# Substitutions in a nanobody against a Mesorhizobium globin

The target was a globin from Mesorhizobium: MTPDQIRLVQDSFREVVPIRAAAAALFYERLFAIDENLRALFPVRDMTKQGAKLMASLGFVVHGLDRAETILPTVRELAKRHVTYGVEEHHYPIVGQALIETLAAGLGPAFTPPVREAWEAAYGLLASVMIAAAREDQLAA

The starting nanobody, numbered sequentially along its chain, was: QVQLVETGGGLVQPGGSLRLSCTASGFTFSKVFMTWYRQAPGKQRELVAVINPSGGSTNYTDSVRGRFTISRDNTKNMVYLQMNSLKPEDTAVYYCNVHASESWGQGTQVTVSS

Co-folded model of the target and the binder:
């Protein structure tokens, strides 16, 4: 990612923060609309709490993009926990699509092609790190 | 270009009701969150209510929860704010927006006084 792309992601995420609870709810709505079978990975619980954890984790990653080495250990552990929940590699593109659709709805006209490309680059990096960590964990077993 | 037109404000007594309307254009209305904000004299603009693209999910600031209802009509590109049990502290200029847009309408004045 370029420094400009990191800035675009960080600036646009700041605009989503005031509506973060609504954005998290839409993310899960979009995720399950793309693949209803993913609902089984989220046992019925307080989805408001789940959404808050999602937004906090996303904020941690976004704020650390300019210092990727500081967030990598946490991202790798997150990936390993997701394997225990039943997350598979083919799920990551679906999650990415739901994220991009949520950002498009939350940012509206501010979700310009450069902002979209920056978020796609950020998610691509995140997903590649998580997939690699999940593969390493499975090989160690 | 984004255009937002707010209507329905006015003078009302405490405990009264008003319904605000917003006509929006310049973007794909049915695909975005819509938001009501308000700004009282000498205060920063604050978020009041938000509604998801389909209208199926809403959220409110604590001070209006249970009194205000946001709704939308995607066939007319309109968003509404039903305001019940109005209080003097609800006095403000009310704005709708697509949330992150830098374009703003003129707003509609709501005044709650005896």
């Amino acid at each position: 990612m370029t420094p400009d792309q990191i800035r675009l992601v960080q600036d646009s995420f700041r605009e989503v923060v005031p509506i973060r609870a609504a954005a998290a709810a839409l993310f899960y709505e979009r995720l399950f609309a793309i693949d209803e079978n993913l609902r089984a990975l989220f046992p019925v619980r307080d989805m408001t709490k789940q959404g808050a954890k999602l937004m906090a984790s996303l904020g941690f990653v976004v704020h650390g993009l300019d210092r990727a080495e500081t967030i990598l250990p946490t991202v790798r552990e997150l990936a390993k926990r997701h394997v225990t929940y039943g997350v598979e590699e083919h799920h990551y593109p679906i999650v990415g699509q739901a994220l991009i659709e949520t950002l498009a709805a939350g940012l509206g006209p501010a979700f310009t092609p450069p902002v979209r490309e920056a978020w796609e680059a950020a998610y691509g990096l995140l997903a590649s790190v998580m997939i690699a960590a999940a593969r390493e964990d499975q090989l160690a077993a | 270009q984004v255009q937002l037109v707010e209507t329905g404000g006015g003078l009302v007594q405490p405990g009264g009701s008003l319904r605000l309307s917003c006509t929006a254009s310049g973007f794909t209305f049915s695909k975005v969150f819509m938001t009501w904000y308000r700004q009282a004299p000498g205060k920063q603009r604050e978020l009041v209510a938000v509604i998801n693209p389909s209208g199926g999910s809403t959220n409110y600031t604590d001070s209006v929860r249970g009194r205000f209802t946001i709704s939308r009509d995607n066939t007319k590109n309109m968003v509404y704010l039903q305001m019940n049990s109005l209080k003097p502290e609800d006095t403000a200029v009310y704005y709708c927006n697509v949330h992150a847009s830098e374009s703003w309408g003129q707003g509609t004045q709501v005044t709650v006084s005896s």

All structures here were computed, so every effect on binding is a prediction rather than a measurement.

1. F33→I/N52→Y, in the nanobody's CDR1 and CDR2, was predicted to diminish binding. F33 had nestled against target I19, A22, A23, L26, A105 and G106, with a backbone hydrogen bond to A105, while N52 only grazed target E29. The candidate could not be placed reliably, and either substitution could have been responsible.

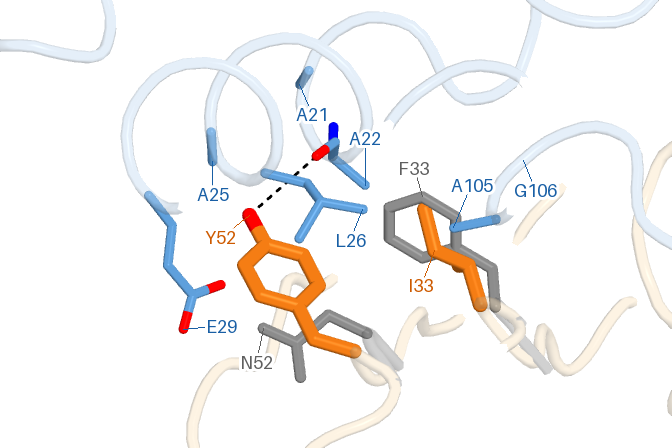
F33→I/N52→Y near target A22, L26, E29 and A105, with old side chains gray, new ones orange and target residues blue. Dashes in these pictures mark polar contacts in a single prediction; the text follows the consensus of the predictions, so the two can differ.

2. For S54→R/V98→S, the predicted effect was negative. S54 in CDR2 had no lasting partner, but V98 in CDR3 rested on target P109. No convincing complex emerged, perhaps because small, polar serine made a poorer neighbor for the proline ring.

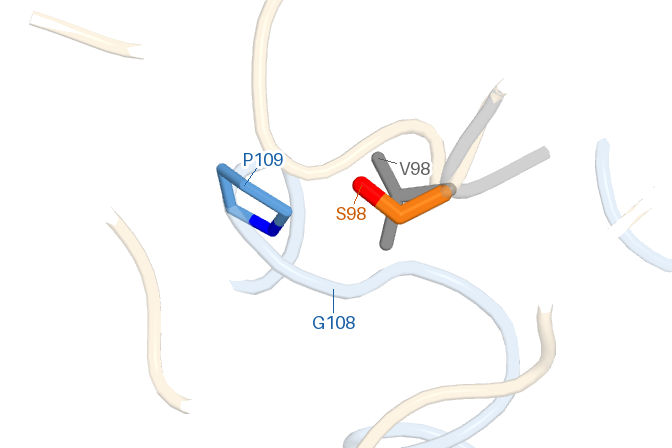
V98→S beside target G108 and P109, overlaid on the earlier pose.

3. With V32→S/S54→G, predicted binding was weaker. V32 in CDR1 had only brushed target A104, A105 and G108, and S54 had no consistent contact. Such faint interactions did little to explain why the candidate's position became uncertain.

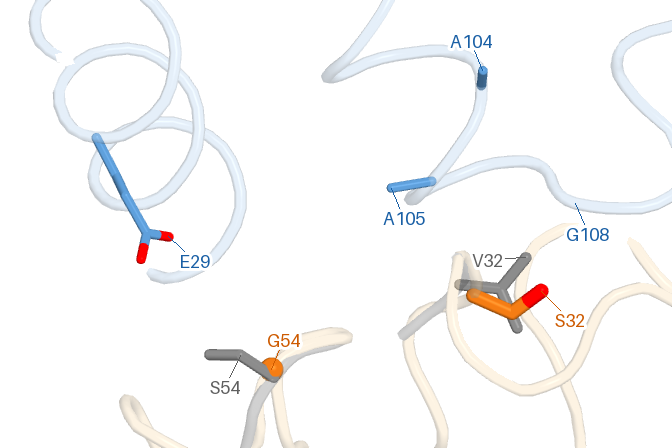
V32→S/S54→G near target E29, A104, A105 and G108, overlaid on the earlier pose.

4. The CDR2 pair V50→I/S54→N was predicted to diminish binding. V50 had leaned against target I19. Isoleucine kept the hydrophobic character but added a carbon, which may have crowded that spot, though without a dependable model the asparagine could not be ruled out.

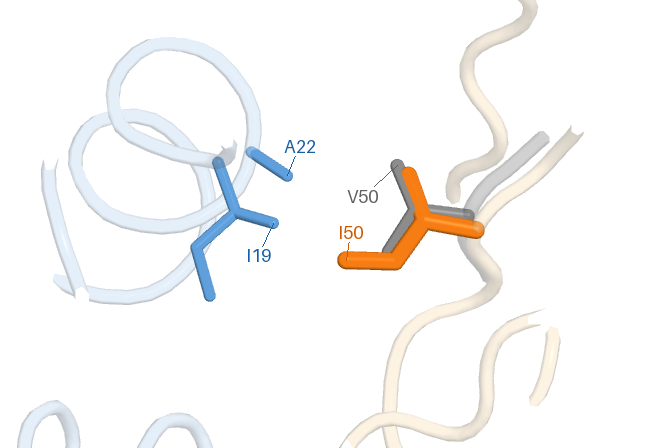
V50→I beside target I19 and A22.

5. F27→N/H99→Y had a negative predicted effect. F27 in CDR1 had covered target P109, and H99 in CDR3 had touched target P18 and I19 while hydrogen bonding to the E15 backbone. Altering both plausibly unsettled these contacts, and no clear binding mode remained.

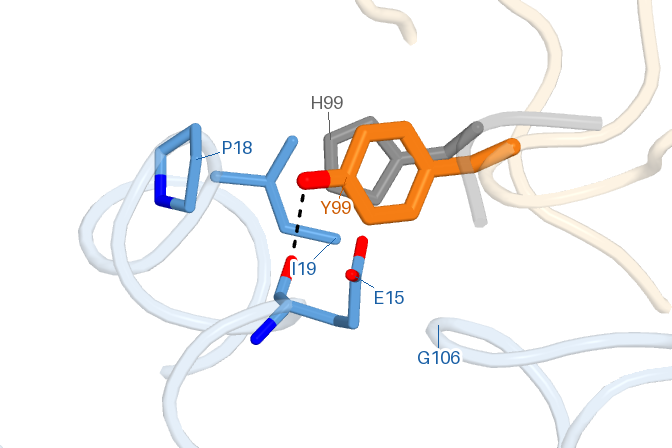
H99→Y near target E15, P18, I19 and G106.

6. Predicted binding was weaker after K31→M/V32→F in CDR1. K31 had skimmed target A105, and V32 the patch from A104 to G108. The replacements offered more hydrophobic surface, but the model settled on no reliable way to use it.

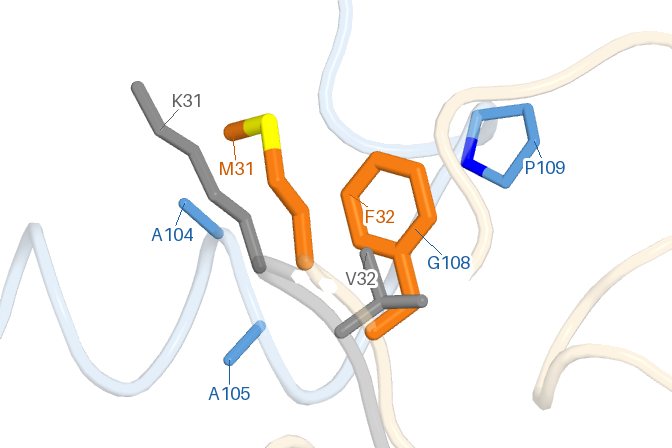
K31→M/V32→F near target A104, A105, G108 and P109.

7. F33→Y/P53→L was predicted to diminish binding. F33 and CDR2's P53 had both met target L26, and the new arrangement was unresolved. Tyrosine may have brought a hydroxyl into nonpolar surroundings, or losing proline may have loosened the loop.

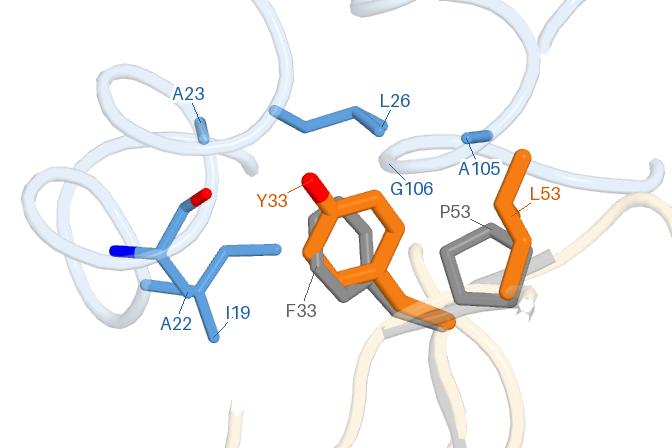
F33→Y/P53→L near target I19, A22, L26 and A105, overlaid on the earlier pose.

8. V32→I/V50→I also gave weaker predicted binding. The valines had lain lightly against target A104, A105 and G108, and more firmly against I19, respectively. Each grew by just one carbon, yet the complex became uncertain, for reasons the old contacts did not reveal.

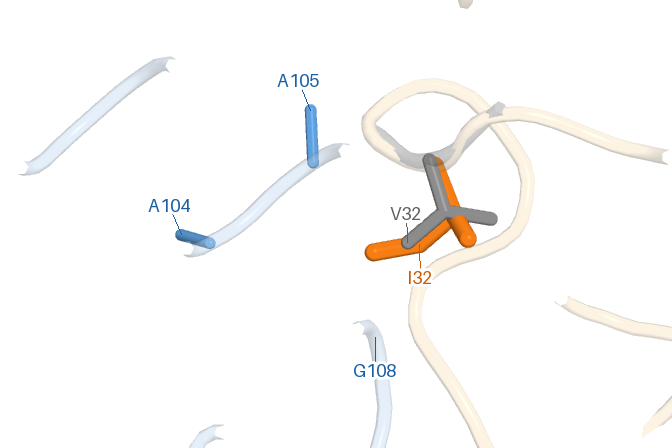
V32→I beside target A104, A105 and G108.

9. The predicted effect of P53→E/S54→D was negative. The pair removed proline's contact with target L26 and put two acidic side chains near target E29. Charge repulsion was a reasonable suspect, but there was no trustworthy geometry to confirm it.

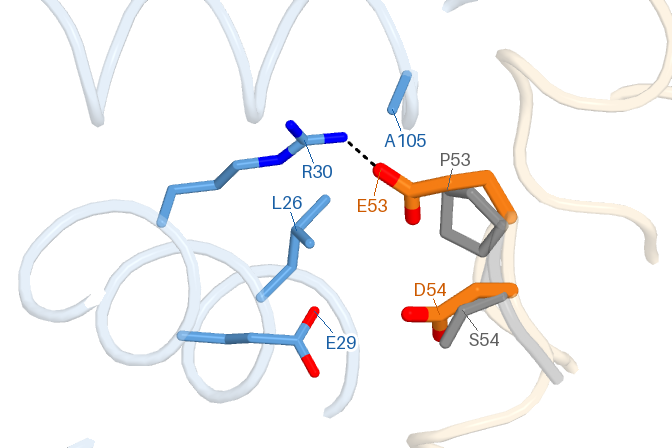
P53→E/S54→D near target L26, E29, R30 and A105.

10. V32→L/F33→Q was predicted to diminish binding, and the nanobody found no definite position. V32 had contributed little contact, whereas F33 had filled the space between target L26 and G106. Glutamine's polar amide was probably ill suited to that largely nonpolar surface.

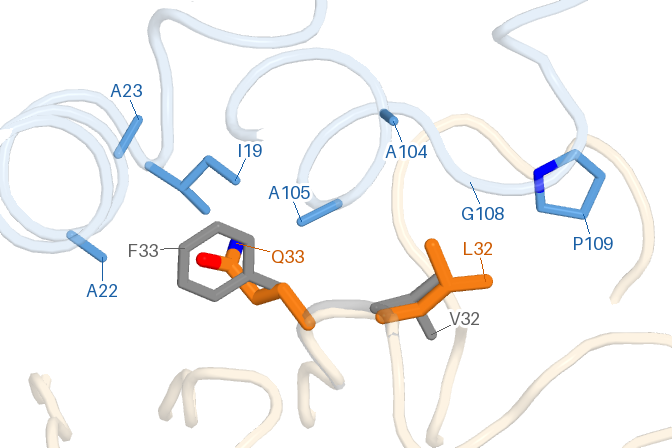
V32→L/F33→Q near target I19, A22, A105 and G108, overlaid on the earlier pose.

11. With F33→Y/P53→D, predicted binding was again weaker. Both residues that had met target L26 became more polar, and no credible complex formed. Tyrosine had now appeared in two weaker candidates, though always alongside the loss of P53, so the starting nanobody remained the best design so far.

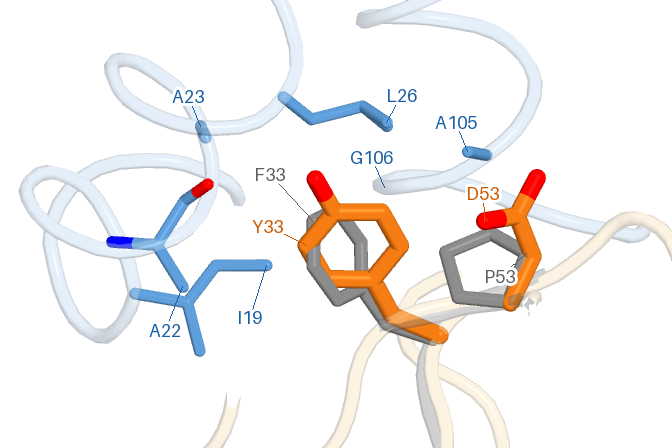
F33→Y/P53→D near target I19, A22, L26 and A105, overlaid on the earlier pose.

12. N52→L/G56→S in CDR2 was predicted to boost binding. Where N52 had only grazed target E29, leucine lay against A22, A25 and L26, a nonpolar stretch of helix. S56 added a hydrogen bond to target E29, where glycine had offered no side chain. Both looked useful, and together they apparently outweighed the loss of nanobody F27's contact with target P109. This became the best design so far.

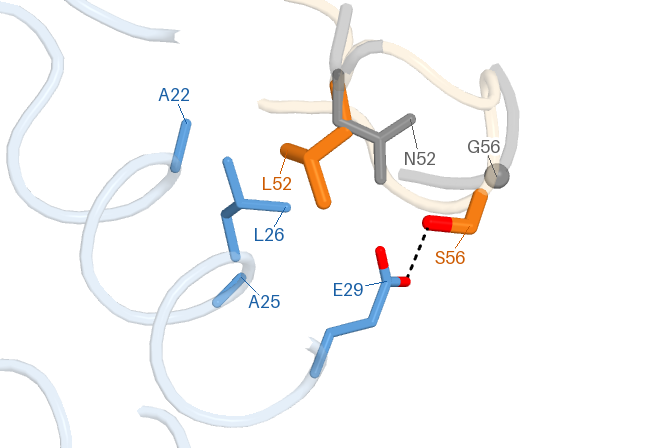
N52→L/G56→S beside target A22, A25, L26 and E29.

13. F33→L/H99→R had a positive predicted effect. L33 gave up phenylalanine's contacts with target I19, A22 and A23, but retained L26, A105 and G106, along with the backbone hydrogen bond to A105. R99 preserved histidine's interactions with target P18, I19 and the E15 backbone, and its long, positively charged side chain added a salt bridge to E15. That bridge may have driven the gain, although neither substitution was tested alone. Both were carried forward.

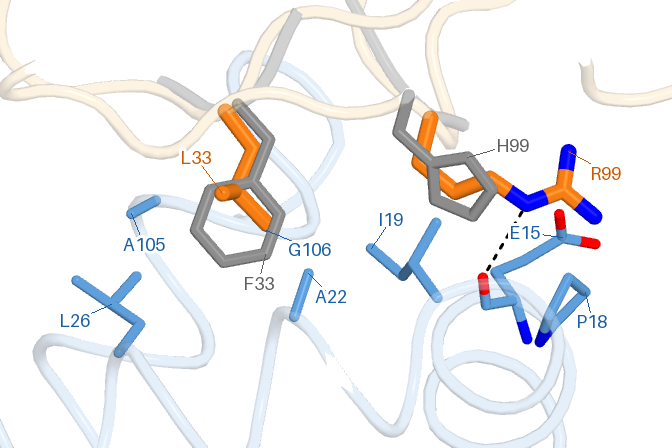
F33→L/H99→R near target E15, P18, I19, L26, A105 and G106.

14. V50→P/P53→V was predicted to diminish binding sharply. In the best design so far, V50 met target I19 and A22, and P53 met L26. Moving proline changed where the backbone was constrained and may have distorted CDR2. The candidate had no dependable placement and was dropped.

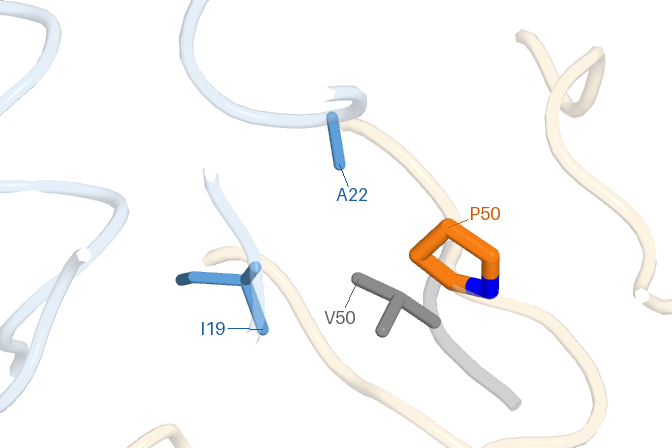
V50→P beside target I19 and A22.

15. Predicted binding was stronger with V32→Y/A100→G. Tyrosine settled against target A104, A105 and G108, whose small residues could accommodate a broad ring. In CDR3, glycine traded alanine's contacts with target E15 and L107 for glancing ones with L107, P109 and A110. Elsewhere, nanobody S54 gained a hydrogen bond to target E29, while L33 lost its packing against A105 and R99 lost P18. The ring probably helped, but phenylalanine here had accompanied weaker predicted binding in candidate 6, so the hydroxyl or the other substitutions may have mattered. This became the best design so far.

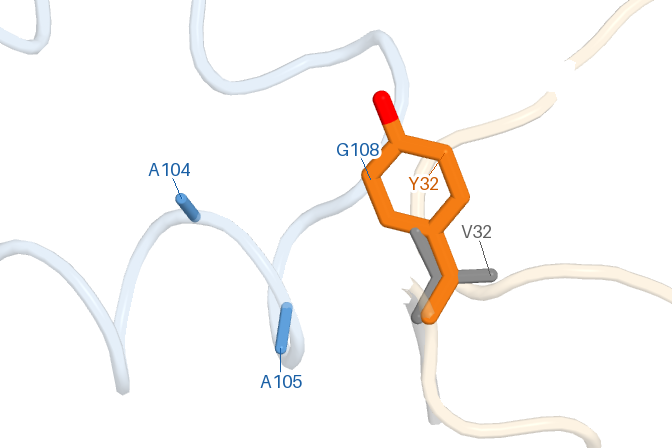
V32→Y beside target A104, A105 and G108.

16. The predicted effect of Y32→N/V50→I was strongly negative. N32 made only faint contact with target A104, A105 and G108, while I50 kept valine's partners, I19 and A22. Nanobody L33 regained its packing against A105, but that did not compensate. Losing the ring was the more visible cause, although every candidate containing I50 had weaker predicted binding. Neither substitution was kept.

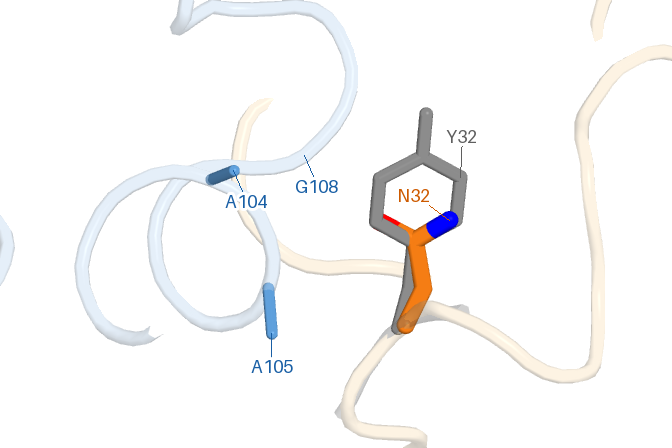
Y32→N beside target A104, A105 and G108.

17. L52→D/R99→N gave much weaker predicted binding, with no reliable complex. L52 had covered target A22, A25 and L26, a poor setting for a charged aspartate. R99 had touched target I19 and hydrogen bonded to the E15 backbone, which the shorter asparagine may have struggled to reach. The pair was discarded.

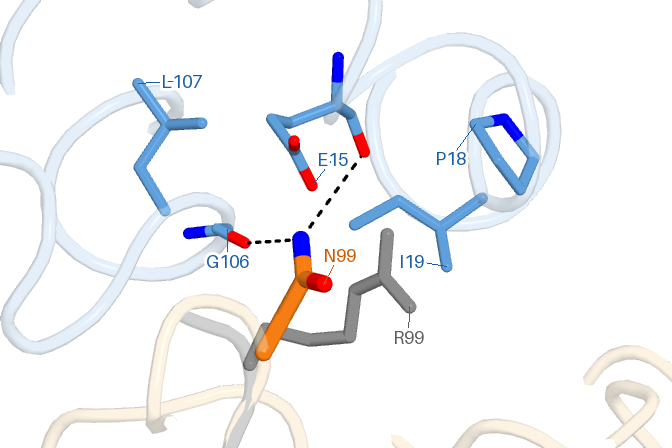
R99→N near target E15, P18, I19, G106 and L107.

The best design overall was candidate 15, carrying V32→Y/F33→L/N52→L/G56→S/H99→R/A100→G. Its predicted binding was much stronger than the starting nanobody's, though its interface was modeled with only moderate confidence.

Its sequence was: QVQLVETGGGLVQPGGSLRLSCTASGFTFSKYLMTWYRQAPGKQRELVAVILPSGSSTNYTDSVRGRFTISRDNTKNMVYLQMNSLKPEDTAVYYCNVRGSESWGQGTQVTVSS

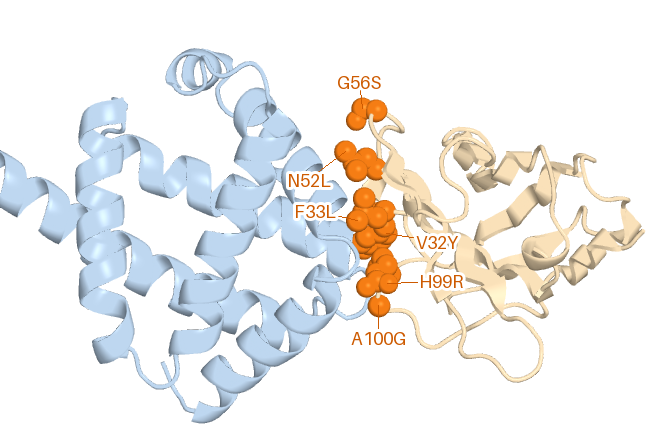
The final complex, with the target pale blue, the nanobody pale orange and side chains differing from the start as orange spheres.

The predictions favored nonpolar coverage of the target helix from A21 to L26 and the neighboring I19. Nanobody V50, L52 and P53 supplied this, with N59 also resting against A21 and A22. The target's A104 to G108 patch suited tyrosine at nanobody position 32, next to a leucine at 33 that touched G106 and formed a backbone hydrogen bond with A105. Nanobody V98 covered target P109.

Around this core, the models favored hydrogen bond donors facing the target's glutamates: serines at nanobody positions 54 and 56 for E29, and arginine at 99 for E15. The arginine's backbone bond to E15 persisted in the final model, while its salt bridge did not.

The predictions argued against acidic residues at nanobody positions 52 to 54, polar residues at 33, small polar ones at 32, and replacing V50 or P53. Because substitutions always came in pairs, each of these preferences remained an inference.